# Fitting a nanobody to a sheet of mixed chemistry

A β-sheet surface that mixes nonpolar and charged side chains poses a chemical problem. A binder must cover the greasy parts without stripping water from charges it cannot compensate. Here the sheet belongs to a secretion system C-terminal sorting domain-containing protein from Robiginitalea, and the binder is a nanobody. No binding measurements enter this account; every structure and every outcome is a prediction.

Target sequence: MKQIYLLLFFMGTFGLAAQQTDAVAGSGEARIRLHPNPATANVVYIESDSAAPKTVRVYDLFGKVVLERRLSGDALAIDLLVPGVYMVRVEQKGRYATKKLVVR

Starting nanobody: QVQLVESGGGLVQAGDSLTLSCAASGRTSSIFLMGWFRQHPGKEREFVASIFWSDGDTYYADSVKGRFTISRDDVKNMVYLQMNSLKPEDTAVYYCAAVIEEGGILTLGDYLYWGQGTQVTVSS

The predicted pose of the binder on its target:
Amino acid sequence: MKQIYLLLFFMGTFGLAAQQTDAVAGSGEARIRLHPNPATANVVYIESDSAAPKTVRVYDLFGKVVLERRLSGDALAIDLLVPGVYMVRVEQKGRYATKKLVVR
Amino acid sequence: QVQLVESGGGLVQAGDSLTLSCAASGRTSSIFLMGWFRQHPGKEREFVASIFWSDGDTYYADSVKGRFTISRDDVKNMVYLQMNSLKPEDTAVYYCAAVIEEGGILTLGDYLYWGQGTQVTVSS
Repeated sequence: MKQIYLLLFFMGTFGLAAQQTDAVAGSGEARIRLHPNPATANVVYIESDSAAPKTVRVYDLFGKVVLERRLSGDALAIDLLVPGVYMVRVEQKGRYATKKLVVR
Repeated sequence: QVQLVESGGGLVQAGDSLTLSCAASGRTSSIFLMGWFRQHPGKEREFVASIFWSDGDTYYADSVKGRFTISRDDVKNMVYLQMNSLKPEDTAVYYCAAVIEEGGILTLGDYLYWGQGTQVTVSS
């Protein structure tokens, strides 16, 4: 039997969900560029001002994580993504950014 | 640290129109998108419509395309759902949702905010 409580928590949380925030040095919005967008090939590039690794999560419009990667460079393989609209969350050095990604 | 308050739900007849409103308050300067989900009795929450804050682009579930329109007032941090040609199948609790790109390191899944929901009932 699948453990559906995690999926229900992510998709069906009731009322006011508790917000959990860790205090970490270097917080704030990351300056990133995501290109090409729209994406027409199997790779997009996530560029920033830092060479530090990036943790990347891609969400569909339903809020489901459909791709998760830790990148040491800029290239994100997206061959597993069907055409559609996605939200890309990038975390680097305690900073984050969210970008729309259109896959064609 | 965003609060969402839905309003505008009610009982209507098939074919009627209804407008839902969602007011966002708190730390709203970093809204990435806002949208609407709905939950039918005994079912999981499903996507209805969304609007991206940066470019105003809108997206709809197939079941509501052509009948529902999402819009925003980014000065007032409001999002609206105009629902036309309502059907009994549209009966659900409608939830406003927001995605925030706010600073700080967050644990998995922590940047999605929900309102309390507003009931829409469409009688035949």

Numbering runs sequentially along each chain, rather than by an antibody scheme. Every substitution is in the binder.

In the starting model, binder framework residues F37 and F47 meet target loop residue F62. In CDR1, F32 lies across target M87 and T98 through K100. In CDR2, F52 and Y59 cover target L61 and V85, while D55 and D57 form salt bridges with target K100. CDR3 reaches target Y59, M87 and R89, and places its own E101 near the like-charged target E29.

Each design is built on the current lead, initially the starting nanobody, and compared with it.

## I100L

I100, in CDR3, only grazes target R89. With leucine there, the design scores level with the current lead and is set aside. The binder moves somewhat, and L100 finds no lasting partner, so the exchange of isomers probably has little to act on.

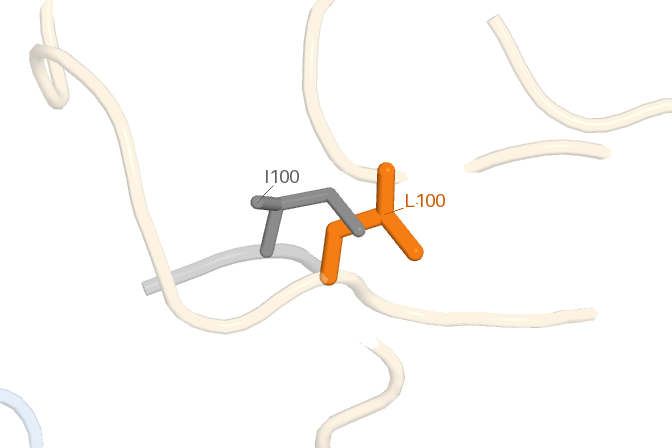
I100L, with no target residue near enough to draw; close-ups show the old side chain in gray, the new in orange and target residues in blue. Only one of the repeated predictions is pictured each time, with dashes for its possible hydrogen bonds; the text goes by what most predictions agree on, which may be fewer bonds.

## D110Q

D110, also in CDR3, has no persistent contact with the target. Replacing it with glutamine is predicted to be neutral, and the lead stands. Q110 is equally unengaged despite a change in pose, suggesting that this charge matters little here.

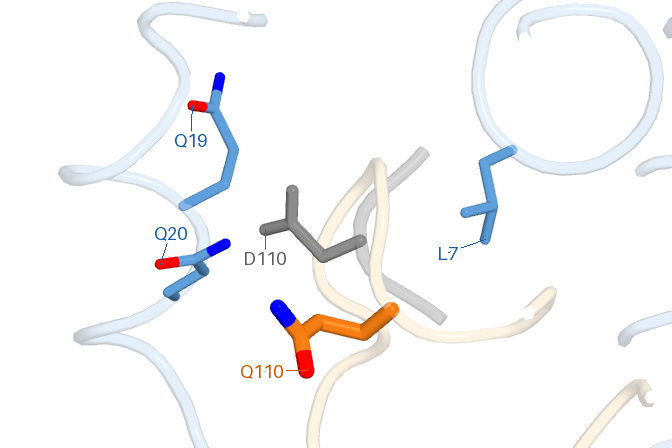
D110Q with target L7, Q19 and Q20.

## F32V/D55W

F32 covers target M87, T98, K99 and K100, while D55 pairs with the charge of K100. Computed binding goes down, and the pair is discarded. No reliable complex emerges. Losing either a broad aromatic surface or a salt bridge could be responsible.

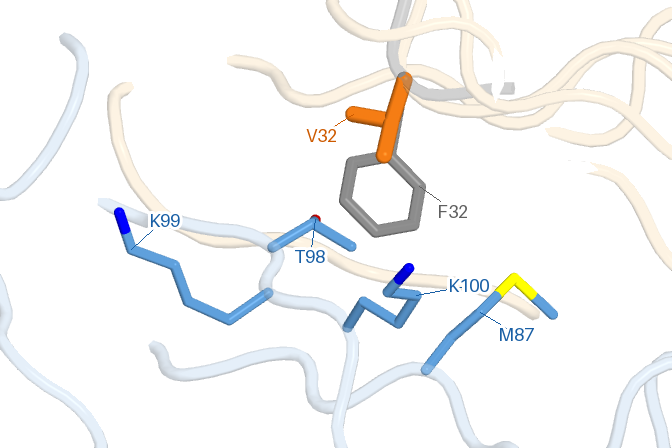
F32V laid onto the earlier design's pose, with target M87, T98, K99 and K100.

## D57S/V99P

D57 forms the other salt bridge to target K100, and V99 in CDR3 rests against target M87. This design scores below the lead and is dropped. Its placement on the target is uncertain. Serine removes a charge and proline restricts the backbone, but their effects cannot be separated.

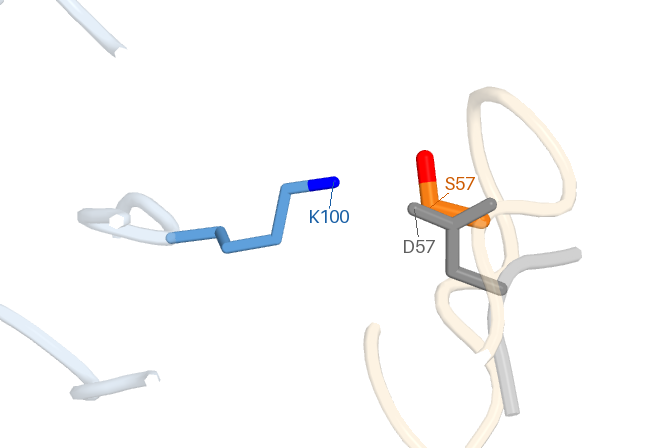
D57S with target K100.

## G103W

G103 in CDR3 makes only glancing contact with target Y96. Tryptophan leaves computed binding about the same and is not kept. In an altered pose, the indole lies against target G28, E29 and Y96. The added contact may be offset by the cost of covering polar groups or stiffening the loop.

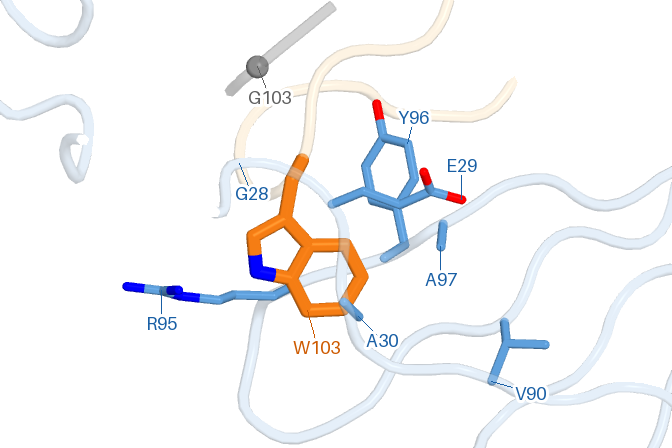
G103W, with the old binder laid onto the new pose, among target G28, E29, A30, R95, Y96 and A97.

## T107P/L112F

Neither T107 nor L112, both in CDR3, touches the target consistently. The double substitution brings a predicted gain and becomes the current lead.

As the binder repositions, F112 meets target F62 and G63, and P107 brushes target R89. Binder E101 now contacts target A97 and T98, hydrogen bonding to the latter's backbone. A larger nonpolar surface and a more constrained loop could each contribute.

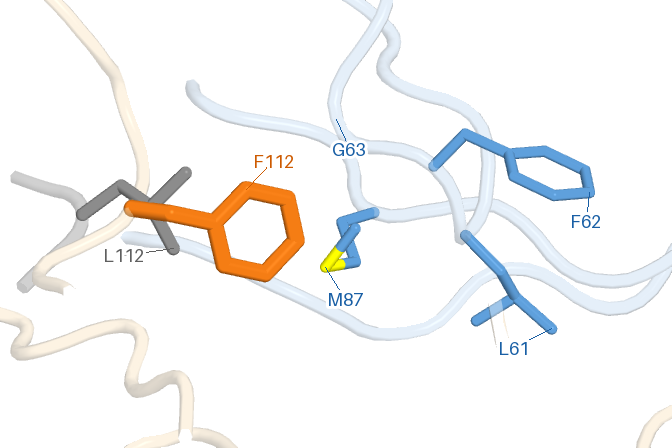
L112F with target L61, F62, G63 and M87.

## I100L/L108S

In this lead, I100 lightly touches target Y96, and L108 has no stable partner. The design is predicted to bind more tightly, so both substitutions carry forward.

L100 just reaches target T98, and S108 remains unengaged. The pose changes, and binder E101 trades its previous contacts with A97 and T98 for a hydrogen bond from its own backbone to T98. The backbone of binder G103 bonds to target R89. The benefit therefore seems to arise from loop positioning. I100L alone was neutral, but in a different background, so serine cannot take sole credit.

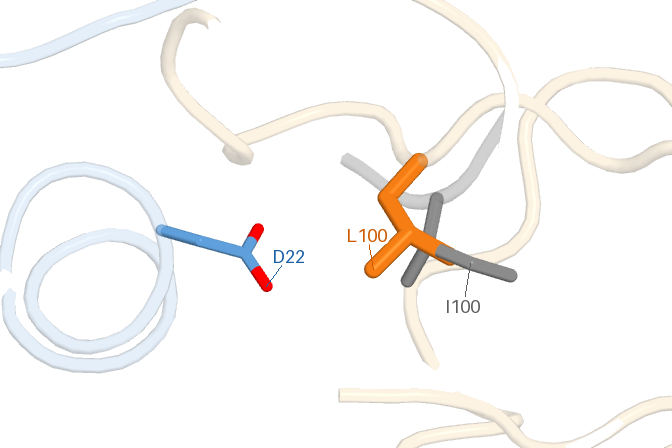
I100L, with the old binder laid onto the new pose, near target D22.

## D57E

D57 still forms its salt bridge with target K100. Lengthening it to glutamate is predicted to be beneficial, making this the new lead.

E57 itself makes only slight contact with K100 in this model, and the notable changes occur in CDR3 as the binder resettles. The backbone of L100 hydrogen bonds to target T98, G103 pairs backbone to backbone with target Y96, and I105 meets target E91. The previous backbone bonds of E101 and G103 give way, and E101 leaves the like-charged target E29. The longer acid may permit this arrangement, although its own contacts do not explain the gain.

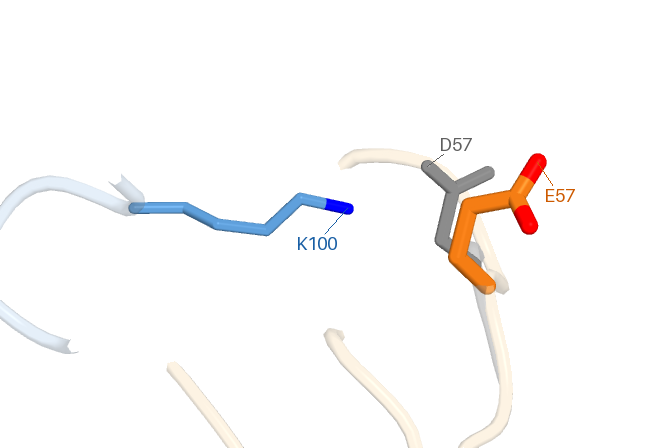
D57E with target K100.

## I105T

I105 in CDR3 lies against target E91, G94, R95 and Y96, with a backbone bond to G94. Threonine produces a predicted loss and is not adopted. It keeps that bond and adds another to the G94 backbone, but loses the other neighbors. Binder Y111 also leaves target T98 as the pose adjusts. The extra hydrogen bond apparently cannot replace isoleucine's nonpolar coverage.

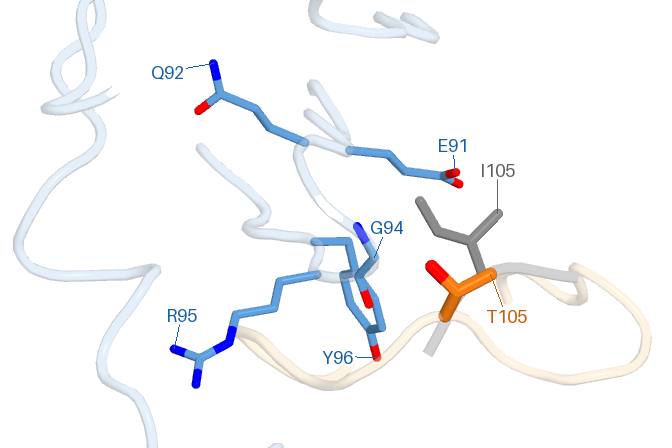
I105T with target E91, Q92, G94, R95 and Y96.

## F32Y/Y111D

F32 spans target M87 and T98 through K100, while Y111 in CDR3 contacts target Y59, M87, R89 and T98. Computed binding goes down sharply, and the lead is unchanged. The complex cannot be modelled with confidence. Both substitutions bring polar groups toward M87, where desolvation could be costly, but either might dominate.

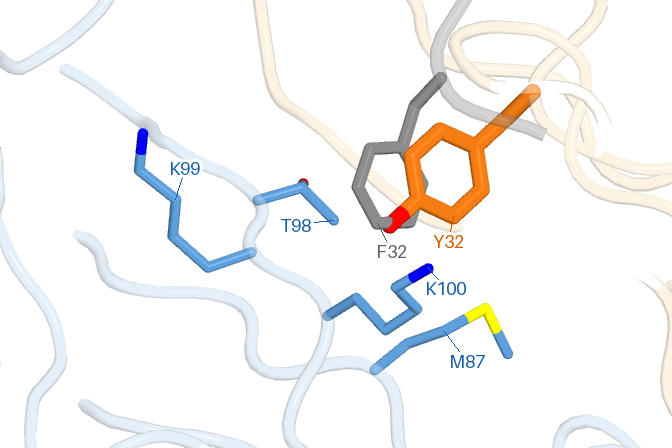
F32Y with target M87, T98, K99 and K100.

## Y111W

Here Y111 changes alone, within its cluster of target Y59, M87, R89 and T98. Tryptophan scores about even with the lead and is passed over. It retains those neighbors and adds target Y96, so more aromatic surface appears to offer no net benefit.

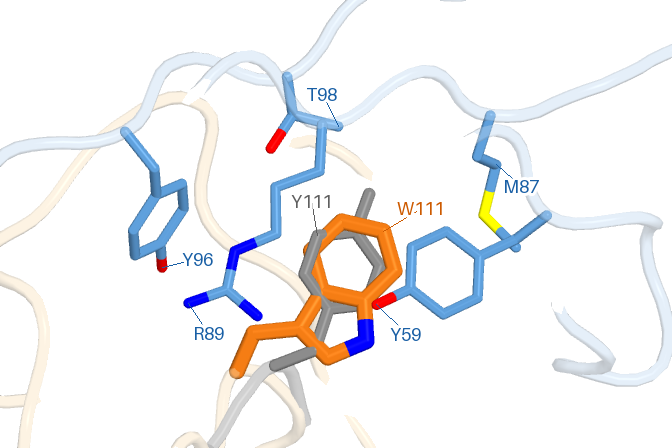
Y111W, with the old binder laid onto the new pose, beside target Y59, M87, R89, Y96 and T98.

## G103P/G104Q

G103 pairs with the backbone of target Y96, and G104 skims target G94, R95 and Y96. The combination is predicted to be deleterious and goes no further.

P103 touches target R89 and Y96 without the backbone bond, while Q104 makes no lasting contact. In the displaced binder, L100 and E101 lose backbone bonds to target T98, I105 leaves target E91, and E101 again approaches target E29. Proline lacks an amide hydrogen, and both replacements restrict backbone angles, so either could disrupt the pairing.

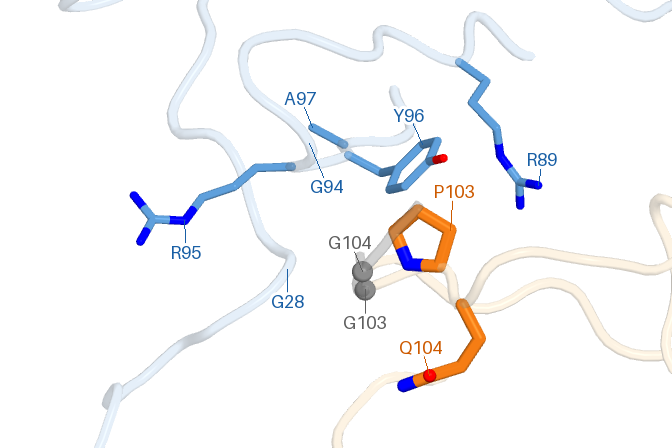
G103P/G104Q with target G28, R89, G94, R95, Y96 and A97.

## D55S/G103T

D55 supplies a salt bridge to target K100, and G103 its backbone bond to target Y96. This design scores far below the lead and is abandoned. With no trustworthy pose, the cause remains open: serine removes a charge, while β-branched threonine may strain the loop.

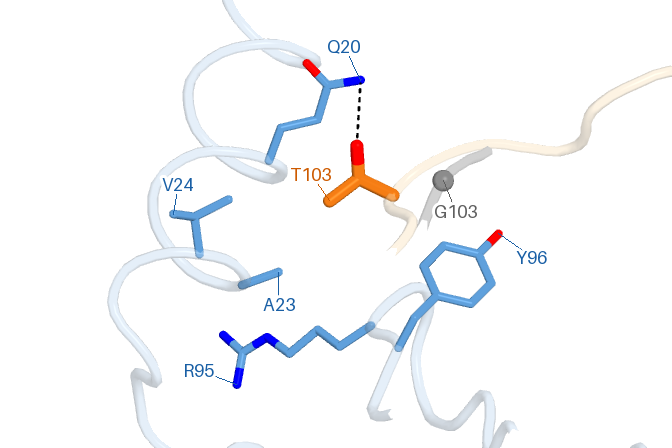
G103T with target Q20, A23, V24, R95 and Y96.

## Y111L

Y111 contacts target Y59, M87, R89 and T98. Leucine brings a large predicted gain and takes over as the current lead. L111 keeps only Y59 and M87. Since tryptophan touched more without helping, a compact aliphatic group may fit this patch better than a ring, perhaps leaving more room for target R89.

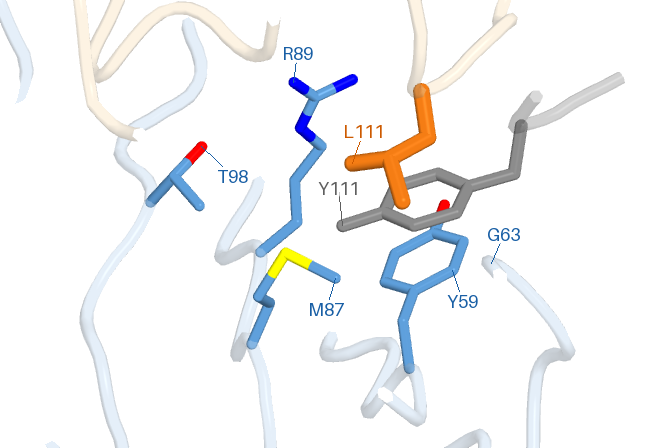
Y111L with target Y59, G63, M87, R89 and T98.

## F52I

F52 in CDR2 now spans target L61, V85, M87 and K100. The isoleucine variant is predicted to bind much more weakly and is not retained. The binder tilts into a different pose in which I52 touches only K100. Hydrophobicity alone seems insufficient, as this position probably needs the ring's reach.

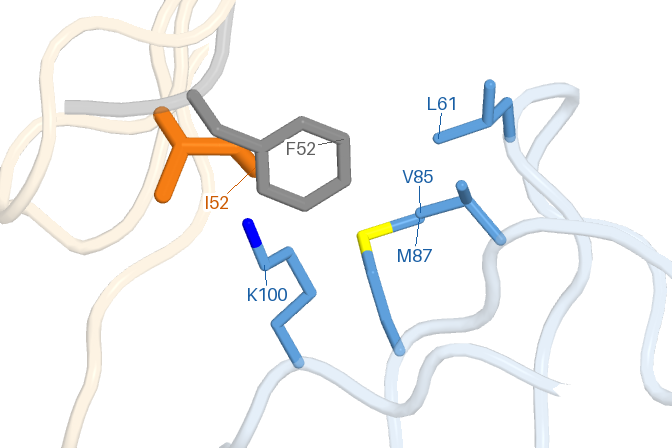
F52I with target L61, V85, M87 and K100.

## L100Y/L111Q

The backbone of L100 bonds to target T98, and L111 sits against target Y59 and M87. A large predicted loss follows, leaving the lead in place.

Y100 only grazes T98, and Q111 keeps Y59 but loses M87. As the binder moves, F52 also leaves M87, I105 leaves target E91, and G103 unpairs from target Y96. The backbones of binder E101 and G103 instead bond to target T98 and R89, respectively. Added bulk at 100 or polarity at 111 could be the cause.

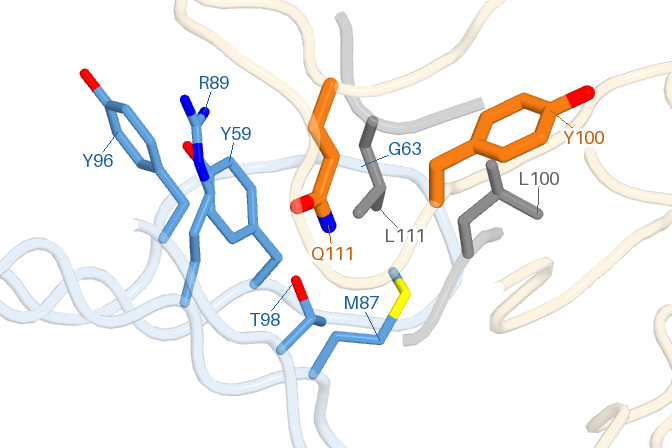
L100Y/L111Q with target Y59, G63, M87, R89, Y96 and T98.

## V99L

V99 lightly touches target M87, R89 and T98. With leucine, computed binding goes down steeply, and the substitution is rejected. L99 contacts M87 more fully, but binder L111 trades M87 for target G63, and binder D110 loses a backbone bond to target R89. The extra carbon probably crowds out more useful interactions.

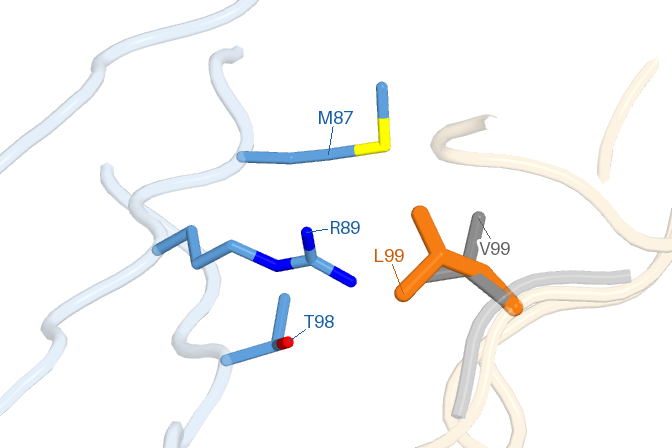
V99L with target M87, R89 and T98.

## The final design

The best design is the lead produced by Y111L, carrying D57E/I100L/T107P/L108S/Y111L/L112F. It scores far above the starting nanobody and has a confidently modelled interface, in which E57 does form a salt bridge with target K100.

Final nanobody: QVQLVESGGGLVQAGDSLTLSCAASGRTSSIFLMGWFRQHPGKEREFVASIFWSDGETYYADSVKGRFTISRDDVKNMVYLQMNSLKPEDTAVYYCAAVLEEGGILPSGDLFYWGQGTQVTVSS

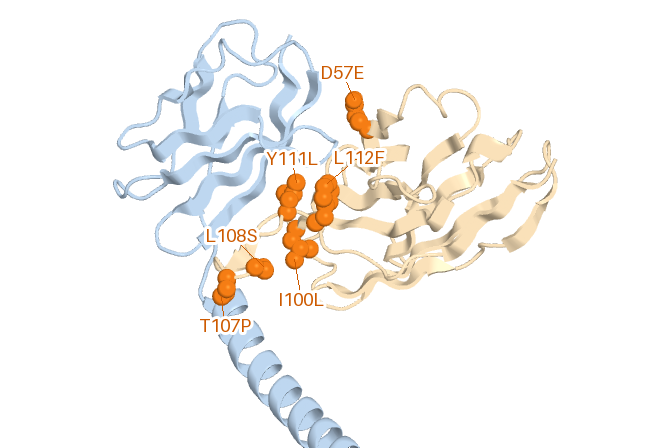
The final complex, with the target pale blue, the binder pale orange and side chains that differ from the start as orange spheres.

## What this target wants from a binder

The predictions favor nonpolar side chains of well-matched size around target M87. Binder position 52 suits an aromatic ring, 111 a compact leucine, and 99 valine rather than leucine. F32 covers the same region, though it was never changed alone. Binder F37, F47 and Y59 add aromatic cover over target L61, F62 and V85, and F112 meets target G63.

Beside target K100, the models favor acids at binder 55 and 57, with glutamate preferred at 57. Removing either charge was tested only alongside another substitution.

Along target G94, Y96 and T98, they favor backbone hydrogen bonds from binder L100, E101, G103 and I105. Glycines at 103 and 104 plausibly allow this pairing, and 105 does better with isoleucine than threonine.

The predictions argue against crowding M87, shrinking the ring at 52 and disturbing the paired CDR3 backbone. More tentatively, they disfavor polar groups at 111. Extra contact alone, as with either single tryptophan substitution, is no reason to expect tighter binding.